# Refining a minibinder against a Coopervirus helix-turn-helix protein

The starting design is an 88-residue helical minibinder set against a helix-turn-helix DNA binding domain protein from Coopervirus. All structures and outcomes described here are model predictions, not experimental findings.

Target sequence: MGLADTRHHSVQHLVDLLEPNPNLPDPLFKVADVAACHRDKMLELLGDGPELAAGLRKLLEAKDCFVRQALLDRVDAD

Starting design: MSRKEKIRRLKEIKEKLKELRDNPSPGSYEKLKEILKELKEVGATKMARVFTEIAERNKDASLKYLRQLIENVIFIIDVNIKRLEKQD

Here is the predicted structure of the unmutated complex.
Amino acid sequence: MGLADTRHHSVQHLVDLLEPNPNLPDPLFKVADVAACHRDKMLELLGDGPELAAGLRKLLEAKDCFVRQALLDRVDAD
Amino acid sequence: MSRKEKIRRLKEIKEKLKELRDNPSPGSYEKLKEILKELKEVGATKMARVFTEIAERNKDASLKYLRQLIENVIFIIDVNIKRLEKQD
């Protein structure tokens, strides 16, 4: 469990970057939303610190890859 | 259009996208849509349609998001170039 107050700004910055863009069509939005749910669960379980920030950075990178794969699938669908 | 000409045109389109990515402005979403029309002309019709839809949905989004969108178009163009080069 982290502090009861607002998260450290380096963590909060990554939390904000993981927020799904509501203007994405599915399944791109759904992919981003799953990553945000993962973010939320980790915030519930983990306190602030450099490993949380690093983990969220890696999650953001993974989300970007998954969104790119969803784009490939959509372009290739036929 | 020949496979080699299609690769050449895709590379030209990619360079236009890099220029737009590096010099974003409020009119950049409209410029992106014009570049996406060139993809349709070279036969990449589904790519053009998918990304035009996303661009329209996000015409009021930040310039940071515009850069990310352009990078995704470039990524898909590179995948297509690699696929075409493997057919030689």

The binder docks through helices 3 and 4. Its Met47, Val50, Phe51, Phe75, Ile76 and Val79 cover a helical patch around target Leu71, Leu72 and Val75, while its Ile54, Arg57 and Asn58 meet the target loop from Asn21 to Pro25. Binder Lys46, Glu53 and Arg83 form salt bridges with target Asp78, Arg74 and Asp76, respectively.

Each mutant is built on and compared with the reference, the best design so far. Mutations always refer to the binder.

## 1. E53R+R57L

Glu53 pairs with target Arg74, and Arg57 lies against target Asn23 and Pro25. The prediction is essentially unchanged, so the reference stays. Arg53 finds no lasting partner, Leu57 keeps only Pro25, and binder Asn58 gains a hydrogen bond to the target's Asn23 backbone. The salt bridge may matter little, or its loss may be offset.

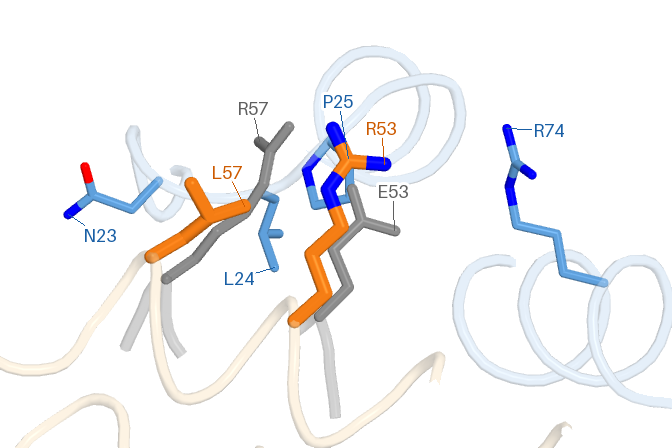
E53R+R57L near target Asn23, Pro25 and Arg74, with old side chains gray, new ones orange and target residues blue. In every panel, a dashed line is a polar contact in that particular model; the text goes by what most predictions agree on, which may be fewer bonds.

## 2. R57G+Y65D

Arg57 rests on the target loop, while Tyr65 only grazes target Asn21 and Leu24. This mutant comes out ahead in the prediction and becomes the reference. Gly57 just brushes Asn23, Asp65 settles against Asn21, and binder Lys64 now reaches target Leu17 and the Glu19 backbone, although binder Lys46 and Asn72 each lose a contact. Smaller residues may let the loop sit more comfortably, but the two contributions cannot be separated.

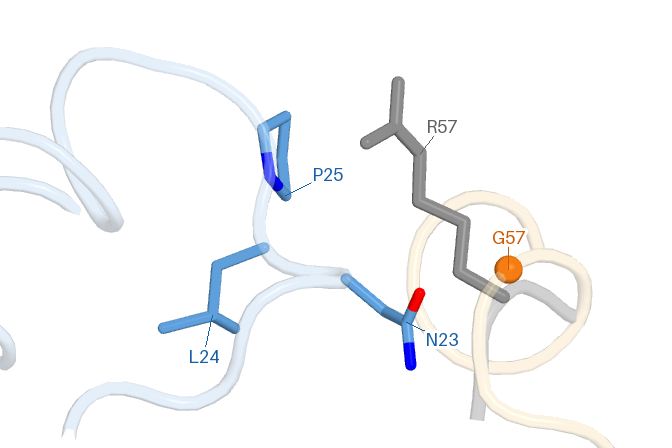
R57G beside target Asn23, Leu24 and Pro25.

## 3. V50T+V79L

Val50 touches target Arg74 and Val75, and Val79 touches target Leu72. The result is a large predicted loss. Both replacements keep those partners, but binder Met47 leaves target Val75 and binder Phe75 leaves target Leu72. A hydroxyl in a nonpolar site, or the longer leucine, may upset the surrounding fit.

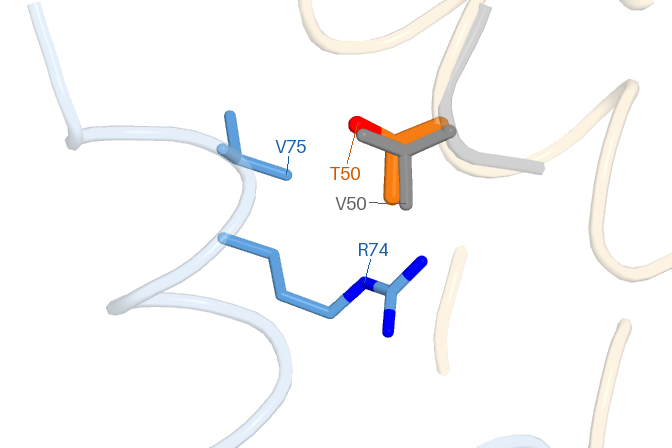
V50T beside target Arg74 and Val75.

## 4. V50R+F51M

Val50 sits on target Arg74 and Val75, with Phe51 against target Leu71. Predicted affinity falls sharply. Met51 still meets Leu71, but Arg50 retains only Val75. Arginine brings positive charge near the target's Arg74, and flexible methionine replaces a rigid ring; either could be costly.

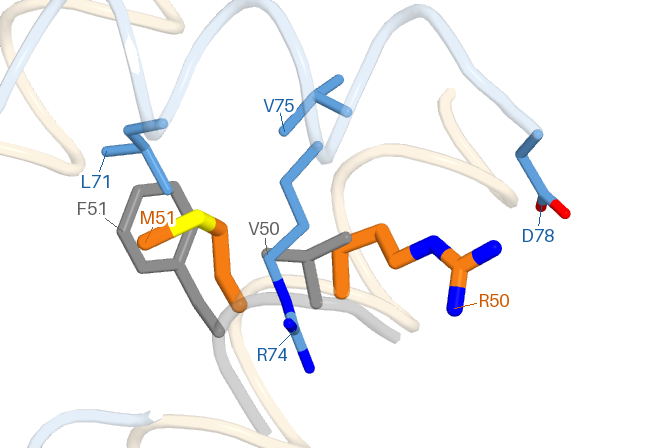
V50R+F51M near target Leu71, Arg74, Val75 and Asp78.

## 5. K46W+F51T

Lys46 leans on target Asp78, and Phe51 covers target Leu71. The pair is predicted to destabilize the complex severely, and no reliable binding arrangement emerges. New contacts therefore cannot be read. Plausibly, threonine is too small and polar to cover Leu71, or tryptophan suits the acidic target tail poorly.

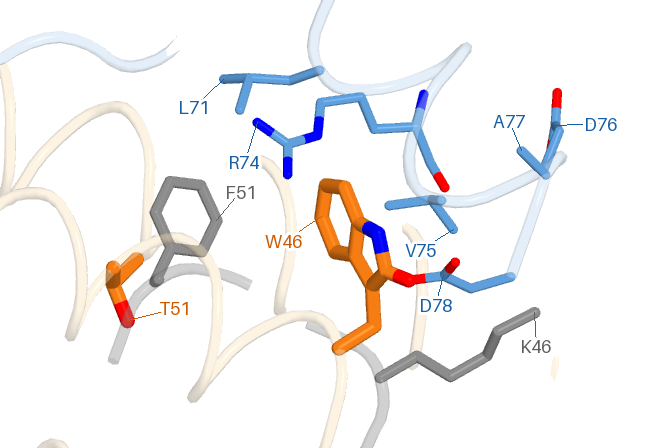
K46W+F51T near target Leu71 and the stretch from Arg74 to Asp78.

## 6. K33L+I76V

Lys33, on helix 2, has no regular target contact, whereas Ile76 touches target Leu71 and Leu72. The mutant is level with the reference in the prediction and is not kept. Leu33 remains uninvolved, and binder Val76 holds only Leu72. Position 76 apparently tolerates one carbon fewer.

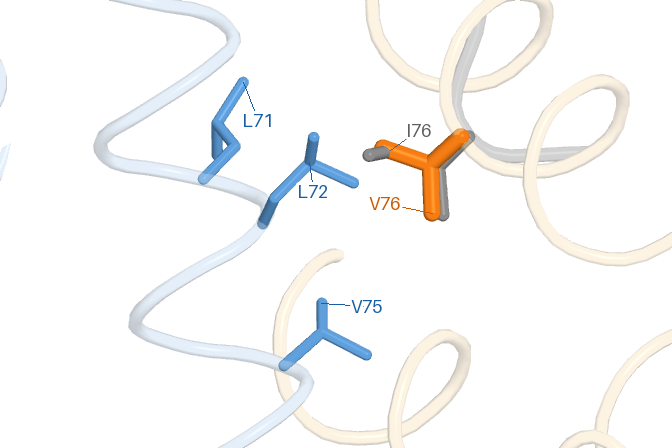
I76V beside target Leu71, Leu72 and Val75.

## 7. F75G+I76V

Phe75 lies across target Arg68 and Leu72, next to Ile76 on target Leu71 and Leu72. This mutant is expected to be a stronger binder and becomes the reference. Gly75 scarcely reaches Arg68, while Val76 touches both leucines. Binder Asn72 leaves Leu71, but three other binder residues gain partners: Val50 meets target Asp78, Phe51 meets target Val75, and Gln68 hydrogen-bonds to the target's Leu17 backbone. Since I76V made little difference in mutant 6, removing the ring is the likelier cause, perhaps by letting the helices settle.

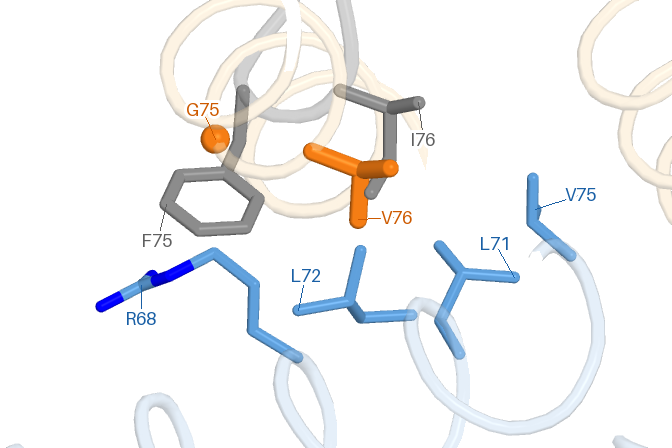
F75G+I76V near target Arg68, Leu71, Leu72 and Val75.

## 8. K64R+L69I

Lys64 touches target Leu17 and hydrogen-bonds to the target's Glu19 backbone; Leu69 has no steady partner. The mutant comes out behind in the prediction. Arg64 keeps Leu17 but bonds to the target's Asp16 backbone instead, Ile69 skims target Asn21 and Leu24, and binder Gln68 loses its hydrogen bond. Even conservative swaps may disturb the geometry of backbone bonds.

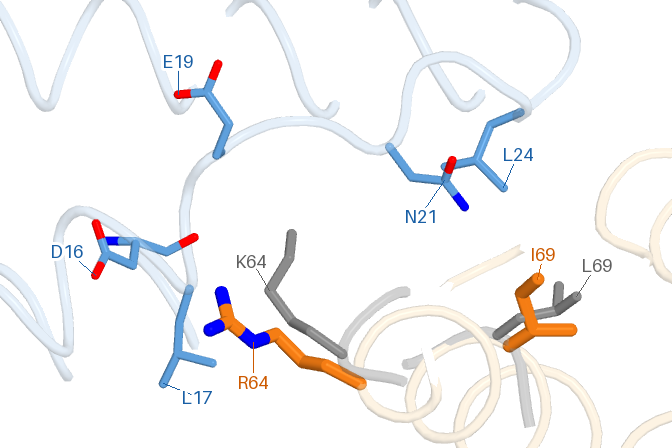
K64R+L69I near target Asp16, Leu17, Glu19, Asn21 and Leu24.

## 9. R49E+G75F

Arg49 forms a salt bridge with target Asp78, and Gly75 lies just within reach of target Arg68. Predicted affinity falls. Glu49 makes no lasting contact, and binder Lys46 and Val50 also leave Asp78. The restored Phe75 regains Arg68 and target Leu72. Charge reversal beside an aspartate and the returning ring could both contribute.

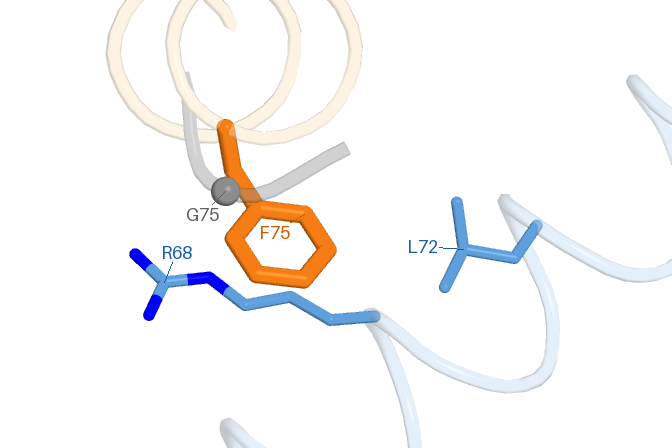
G75F beside target Arg68 and Leu72.

## 10. K37R+I70V

Neither Lys37 nor Ile70 has a steady target contact. Predicted affinity is about the same, and the reference stays. The replacements also remain off the interface, which probably explains why these mild changes have so little effect.

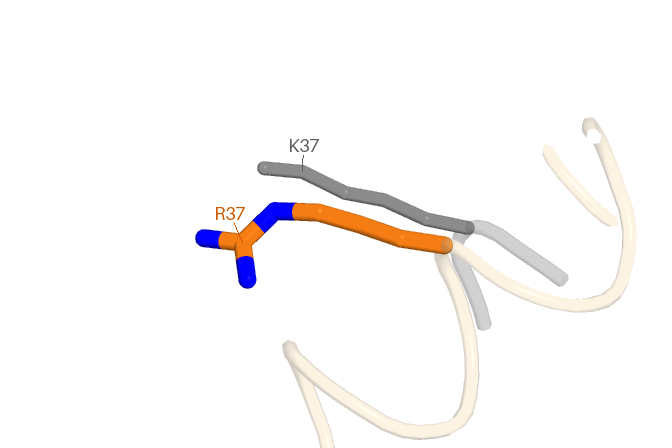
K37R, with no target residue close enough to be drawn.

## 11. M1L+G75F

Met1 does not engage the target, and Gly75 only skims target Arg68. The mutant is expected to be a much weaker binder. Phe75 again covers target Arg68 and Leu72, but the contacts that binder Val50, Phe51 and Gln68 gained in mutant 7 all vanish. With Leu1 off the interface, the ring is the probable culprit: a side chain can make contacts of its own while costing better ones elsewhere.

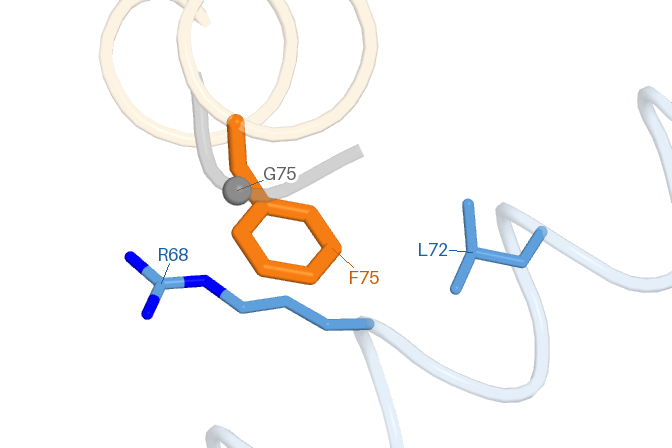
G75F against target Arg68 and Leu72.

## 12. I54V+G57A

Ile54 rests on target Pro25, and Gly57 brushes target Asn23. The outcome is a predicted loss. Both replacements keep these contacts, but binder Asn58 loses its hydrogen bond to the Asn23 backbone. Valine may cover the proline less well, or alanine may shift the loop; the contacts do not settle which.

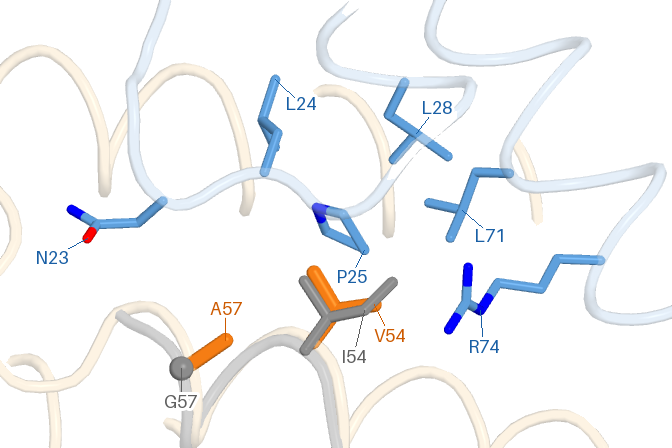
I54V+G57A near target Asn23, Leu24, Pro25 and Leu28.

## 13. I54N+D65G

Ile54 meets target Pro25, and Asp65 meets target Asn21. These mutations are predicted to destabilize the complex greatly, leaving no dependable docked structure. Asparagine puts a polar amide where hydrocarbon met proline, and glycine removes a contact and may loosen helix 4. Either could undermine the hold on the loop.

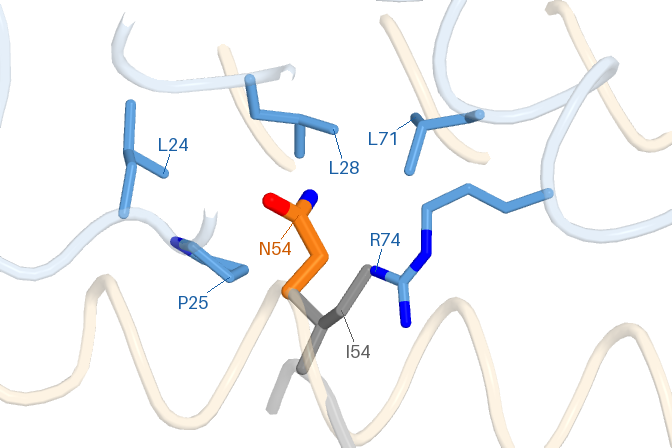
I54N near target Leu24, Pro25, Leu28, Leu71 and Arg74.

## 14. E53L+N80Q

In the current reference, Glu53 only grazes target Arg74, and Asn80 only grazes target Leu72. There is no clear predicted gain or loss, so neither mutation is kept. Leu53 has no steady partner, and Gln80 lightly touches target Leu72, Val75 and Asp76. Both positions seem peripheral.

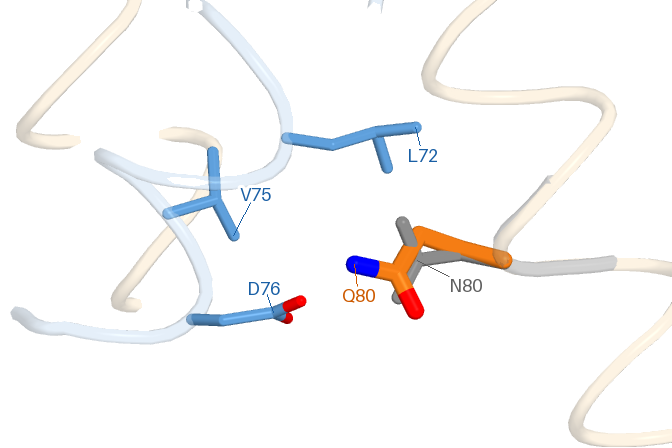
N80Q beside target Leu72, Val75 and Asp76.

## 15. R49Y+Q68K

Arg49 pairs with target Asp78, and Gln68 bonds to the target's Leu17 backbone. The mutant comes out far behind in the prediction. Tyr49 finds no partner, while Lys68 forms a salt bridge with target Asp64. Binder Val50 loses Asp78, and binder Lys64 loses the target's Glu19 backbone. The new bridge apparently cannot repay losses at both ends of the interface.

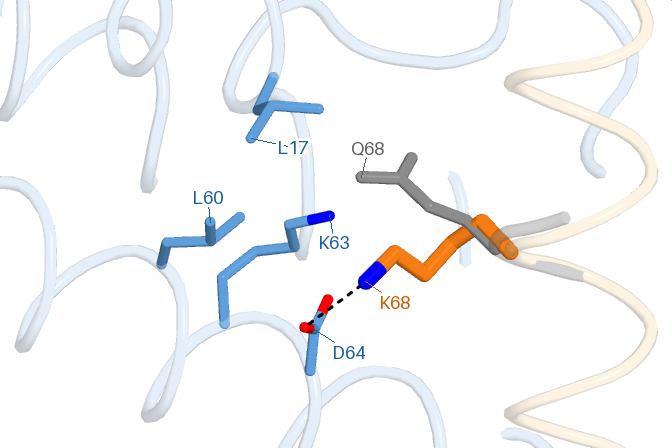
Q68K near target Leu17, Leu60, Lys63 and Asp64.

## 16. M47I+Q68E

Met47 touches target Val75, and Gln68 holds the target's Leu17 backbone. Predicted affinity holds roughly steady, and the reference is retained. Ile47 keeps Val75. Glu68 trades the backbone bond for a salt bridge with target Lys63, but also lies near the like-charged target Asp64, so attraction and repulsion may cancel.

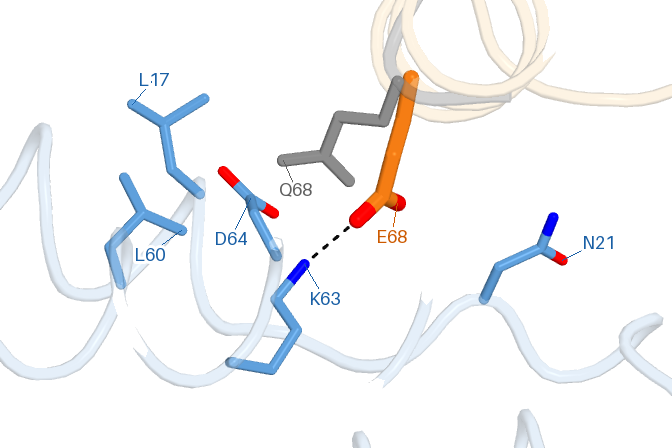
Q68E near target Leu17, Lys63 and Asp64.

## The final design

The best design is mutant 7, which carries R57G+Y65D+F75G+I76V. It is expected to be a much stronger binder than the starting design, and its interface is predicted with confidence.

Final sequence: MSRKEKIRRLKEIKEKLKELRDNPSPGSYEKLKEILKELKEVGATKMARVFTEIAEGNKDASLKDLRQLIENVIGVIDVNIKRLEKQD

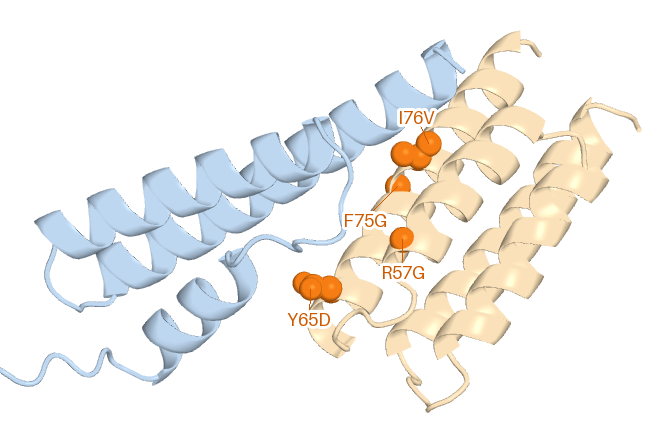
The final complex, with the target pale blue, the binder pale orange and side chains that differ from the start as orange spheres.

## What the predictions favor

The predictions favor nonpolar cover for target Leu71, Leu72 and Val75, supplied by binder Met47 or Ile47, Val50, Phe51, Val76 and Val79. Binder Ile54 serves likewise for target Pro25. Every mutant with a polar or charged residue at 50, 51 or 54 shows a large predicted loss, although each also carries a second mutation.

Around this core, the favored design has positive binder residues facing the target's acidic tail: Lys46 and Arg49 at Asp78, and Arg83 at Asp76. On the other side, binder Asn58, Lys64 and Gln68 hydrogen-bond to the target backbone at Asn23, Glu19 and Leu17, while binder Asp65 rests on target Asn21. Binder positions 53 and 80 appear permissive.

Finally, the predictions favor leaving room, with glycine at binder positions 57 and 75. They argue against a phenylalanine at 75, against giving up Arg49, and against assuming that an added contact or salt bridge improves the interface as a whole.